Biochemist: What is the starting design, and how does it sit on tropinone reductase I?

The target sequence: MAQEGNGNSSRCSSHNGDNGNRWSLQGMTALVTGGTKGIGHAVVEELARLGATVYTCSRNEAEINECLKDWKSKGFRVAGSACDVSSKSEREKLMFAVSSVFHGKLNILVSLTRP

The starting minibinder, 75 residues long: QDLDVVYVKPLRAPDGGRVEAWLLIARDEDGELFVLVVFNPRDNEPLVVTILRDDREIRFLVRYEDGEFNVRRVR

Structural biologist: It lays three strands across a largely hydrophobic surface. On the first, binder V6 and Y7 meet target W23, Y7 and K9 meet target E46, and L11 rests against the helix bearing target I39, A42 and V43. The second and third strands add nonpolar contacts through A21, L23, I25, V35, V37 and F39. All the structures and binding effects here are computed, not measured in a laboratory.

Biochemist: The first trial changes L to E at position 52, on the fourth strand. What happens?

Structural biologist: Predicted affinity is essentially unchanged. Leucine only grazes target L109, and glutamate lies more fully against it, to no evident benefit. The starting design remains the parent, the one each change is made on and compared with.

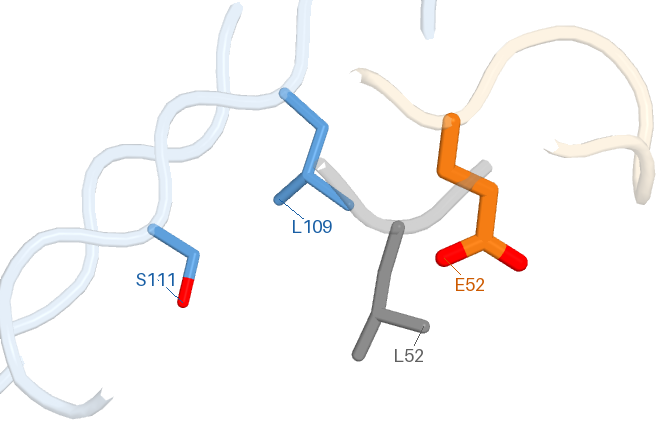
L to E at position 52 near target L109 and S111, with the old side chain gray, the new one orange and target residues blue. These views use one predicted model apiece and draw its polar contacts as dashes; the discussion ignores those that don't recur across predictions.

Biochemist: What about R to W at position 27, on the second strand?

Structural biologist: The two are level by the score. Tryptophan settles against target W23, which arginine only brushes. Aromatic side chains often pair well, but this added contact earns nothing, and arginine stays.

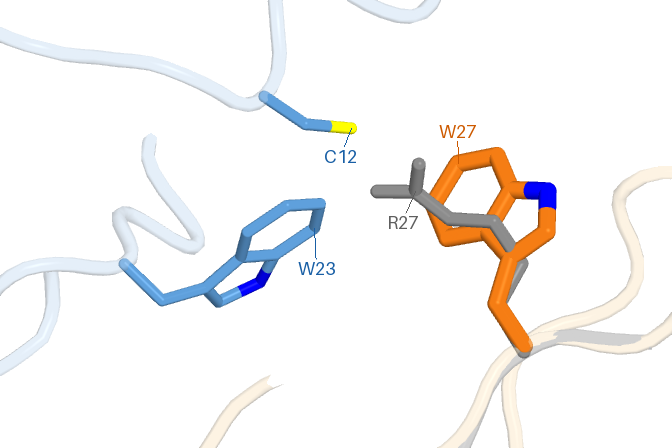
R to W at position 27 near target C12 and W23, with the old binder overlaid on the new pose.

Biochemist: And F to E at position 39, on the third strand?

Structural biologist: It performs about like the parent in silico and is not adopted. The binder's phenylalanine leans on target I39, while glutamate scarcely reaches it. Since trading a ring for a charge costs so little, that contact probably carries little weight.

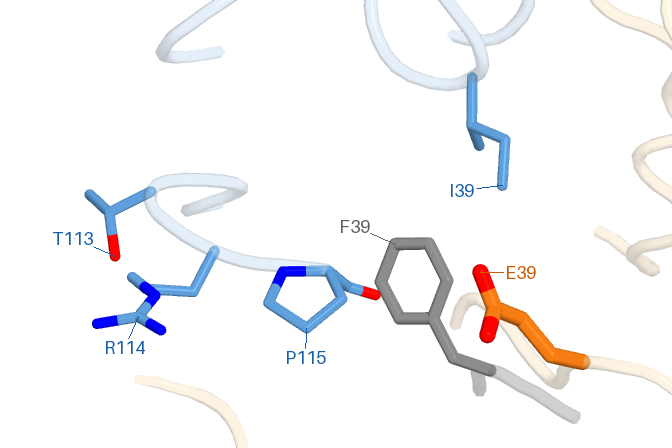
F to E at position 39, with target I39, T113, R114 and P115.

Biochemist: How does K to R at position 9 fare?

Structural biologist: There is no real change in predicted affinity. Lysine lies against target E46 but also near the like charge of target R49. Arginine keeps the E46 contact and forms a salt bridge there, perhaps one too exposed to water to matter. Lysine is retained.

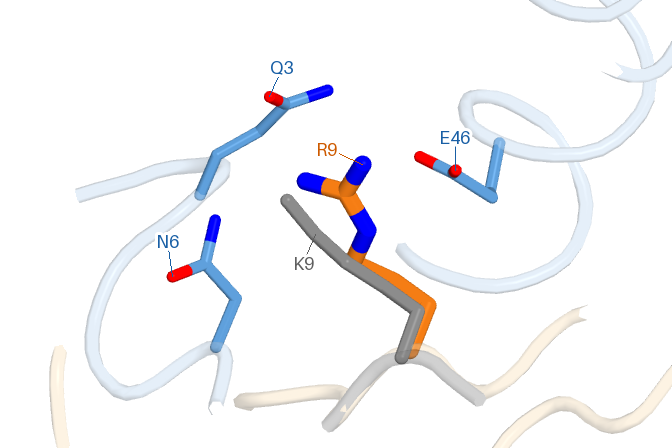
K to R at position 9 near target Q3, N6 and E46, with the old binder overlaid on the new pose.

Biochemist: Further along that strand, what does L to N at position 11 do?

Structural biologist: It underperforms badly in silico, so leucine stays. Leucine covers target I39, A42 and V43, and with asparagine the binder cannot be placed reliably. I infer that this nonpolar patch needs a hydrophobic partner, as an amide would give up water there without finding good hydrogen bonds.

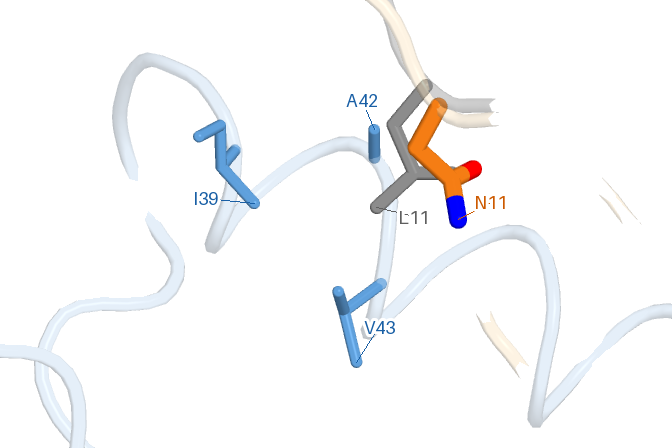
L to N at position 11, with target I39, A42 and V43.

Biochemist: Next is P to S at position 14, in a loop.

Structural biologist: Predicted affinity increases, and this becomes the parent. Proline touches target G38, whereas serine makes no lasting contact with the target, so the contacts don't explain the gain. Possibly a less constrained loop lets the strands settle better.

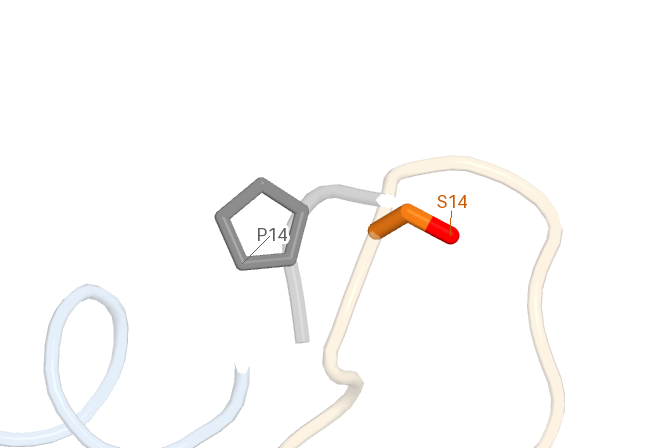
P to S at position 14, with the old binder overlaid on the new pose and no target residue close enough to draw.

Biochemist: With serine in place, what comes of V to Y at position 37, on the third strand?

Structural biologist: That design is far inferior by the score and is dropped. Valine meets target V43 and V110, and tyrosine reaches both, plus L112. But the binder moves, and its F39 loses touch with target I39 and L112. The large, polar-tipped ring probably fits poorly among these aliphatic side chains.

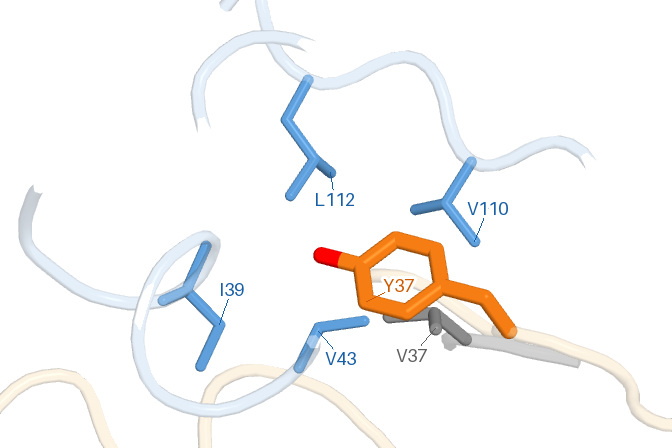
V to Y at position 37, with target I39, V43, V110 and L112.

Biochemist: Does reversing a loop charge, E to R at position 29, matter?

Structural biologist: Predicted affinity hardly moves. Neither side chain engages the target consistently, which likely explains the indifference, although the binder sits somewhat differently. The parent keeps glutamate.

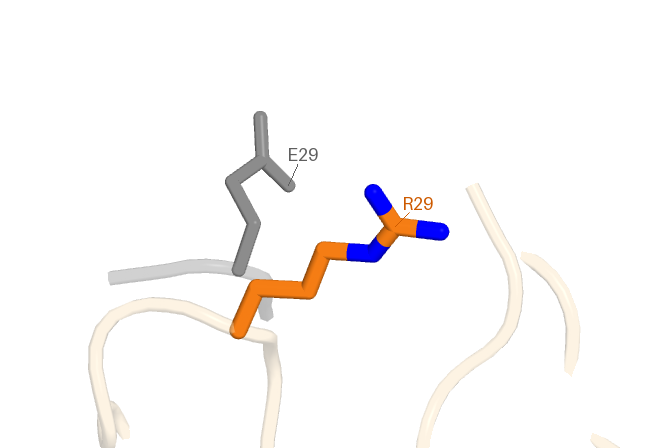
E to R at position 29, with no target residue close enough to draw.

Biochemist: Back on the first strand, how about Y to R at position 7?

Structural biologist: Predicted affinity decreases, and tyrosine stays. Tyrosine lies against target W23 and L50 and hydrogen-bonds to E46. Arginine reaches the same three, now with a salt bridge to E46, as the binder repositions. A flexible, charged chain may suit W23 and L50 less well than a ring does.

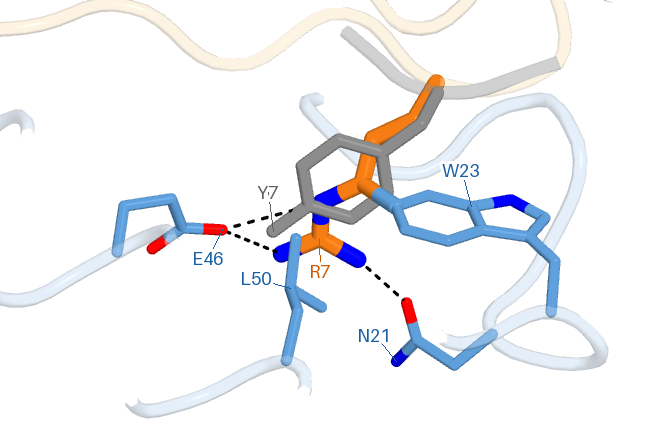
Y to R at position 7 near target N21, W23, E46 and L50, with the old binder overlaid on the new pose.

Biochemist: And next door, V to I at position 8?

Structural biologist: It ties with the parent by the score, so valine remains. The binder's placement changes, but neither residue holds a contact with the target. Neighbors on a strand point opposite ways, so position 8 presumably faces away from the surface that positions 7 and 9 meet.

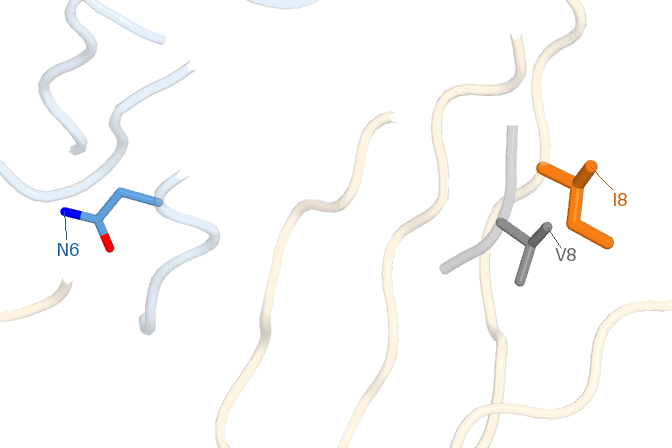
V to I at position 8, with target N6.

Biochemist: What follows from A to M at position 21, on the second strand?

Structural biologist: Predicted affinity decreases sharply, and the change is discarded. Alanine sits against target I39, and methionine yields no trustworthy arrangement of the complex. Both are hydrophobic, so size is the likely problem: there seems to be little room beyond a methyl group.

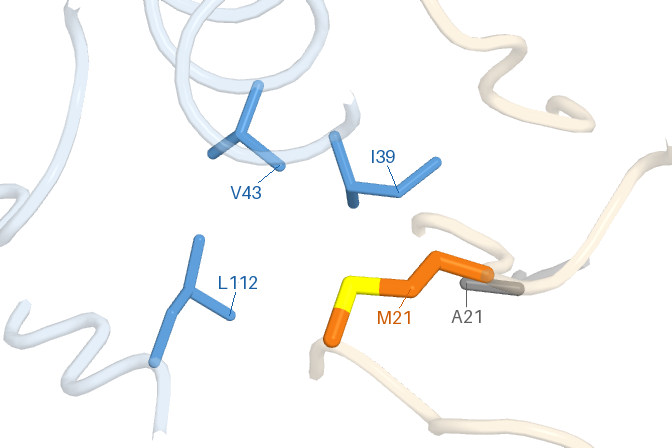
A to M at position 21, with target I39, V43 and L112.

Biochemist: Position 52 comes up again, this time L to K.

Structural biologist: In silico it is on a par with the parent, which keeps leucine. In this parent leucine rests against target L109, while lysine only skims it and the binder shifts. With either charge tolerated, the position appears peripheral.

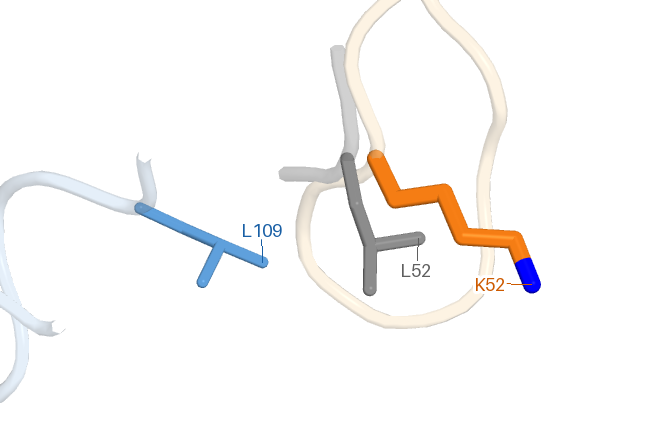
L to K at position 52 near target L109, with the old binder overlaid on the new pose.

Biochemist: What does Y to H at position 7 give?

Structural biologist: It outperforms the parent in silico and replaces it. The binder adjusts its position, yet histidine keeps tyrosine's contacts with target W23 and L50 and the hydrogen bond to E46. The partners alone therefore don't explain the gain, though a more compact ring may serve all three with better geometry.

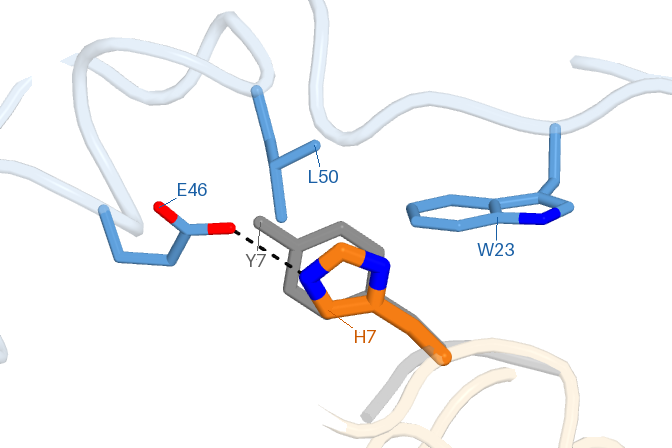
Y to H at position 7 near target W23, E46 and L50, with the old binder overlaid on the new pose.

Biochemist: From there, what about H to S at position 7?

Structural biologist: Serine is markedly inferior by the score, and histidine stays. The position loses its hold on target W23, L50 and E46. The binder also moves, with its V35 taking over from its I25 against target L25. Serine can hydrogen-bond, but is probably too short to span this site.

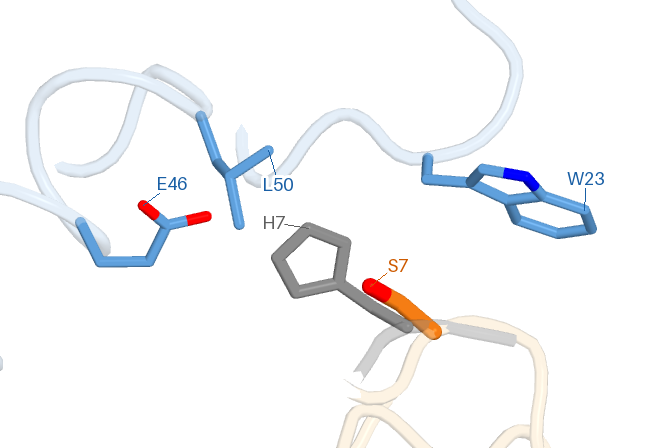
H to S at position 7, with target W23, E46 and L50.

Biochemist: How does F to W at position 39 turn out?

Structural biologist: Predicted affinity holds about steady, so phenylalanine remains. Tryptophan keeps the contact with target I39 and trades L112 for P115, while the binder shifts and its V6 loses a backbone hydrogen bond to target W23. Together with the glutamate result, this suggests a permissive position.

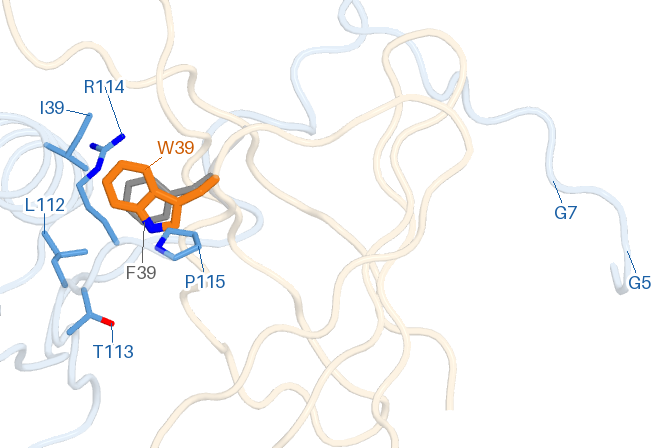
F to W at position 39, with target G5, G7, I39, L112, T113, R114 and P115.

Biochemist: And V to L at position 37?

Structural biologist: Leucine is superior by the score and is carried forward. In this parent valine makes only glancing contact with target V43 and V110, whereas leucine sits firmly against V43. The binder moves, giving up the backbone hydrogen bond from its V6 to target W23 and the contact of its L23 with target E46. I infer that leucine fills the space without tyrosine's bulk or hydroxyl.

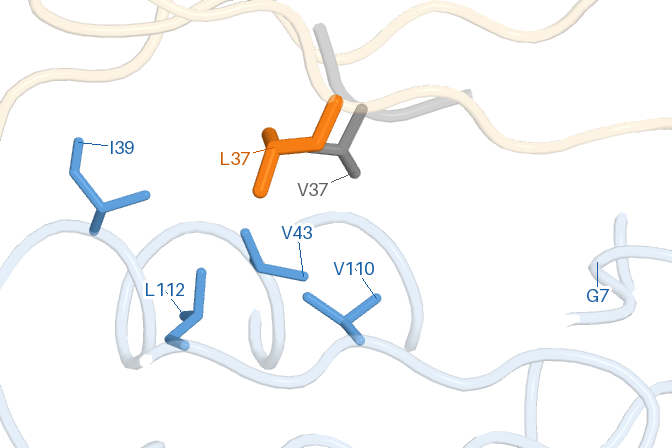
V to L at position 37, with target G7, I39, V43, V110 and L112.

Biochemist: Which design comes out best overall?

Structural biologist: That one, combining P to S at position 14, Y to H at position 7 and V to L at position 37. It far outperforms the start in silico, and its interface is predicted with confidence.

Its sequence: QDLDVVHVKPLRASDGGRVEAWLLIARDEDGELFVLLVFNPRDNEPLVVTILRDDREIRFLVRYEDGEFNVRRVR

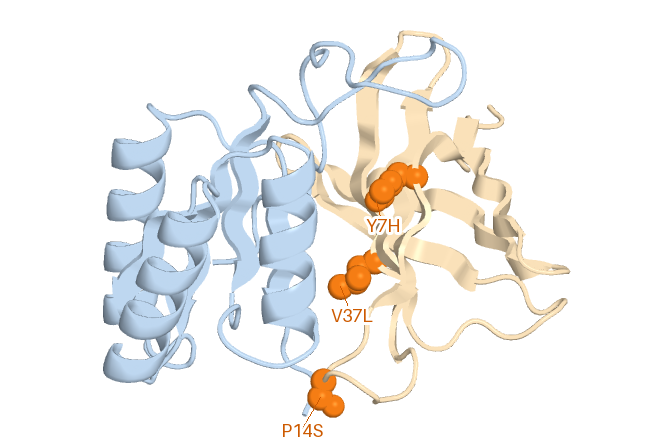
The whole final complex, with the target pale blue, the binder pale orange and the side chains that differ from the start as orange spheres.

Biochemist: So what does this target want from a binder?

Structural biologist: The predictions favor a closely fitted hydrophobic strand face. Against the target helix bearing I39, A42 and V43, that means leucine at binder position 11, a small alanine at 21 and a medium aliphatic side chain, leucine, at 37. At position 7 they favor a ring that meets target W23 and L50 while hydrogen-bonding to E46, with histidine the best tried. Binder V6, L23, I25 and V35 extend the nonpolar face, though no trial tests them. Serine is preferred to proline at 14, while positions 8, 9, 27, 29, 39 and 52 tolerate the changes tried.

The predictions argue against a polar amide at 11, a long side chain at 21, a bulky ring at 37, and serine or arginine at 7. An extra contact or salt bridge is not enough by itself to raise predicted affinity.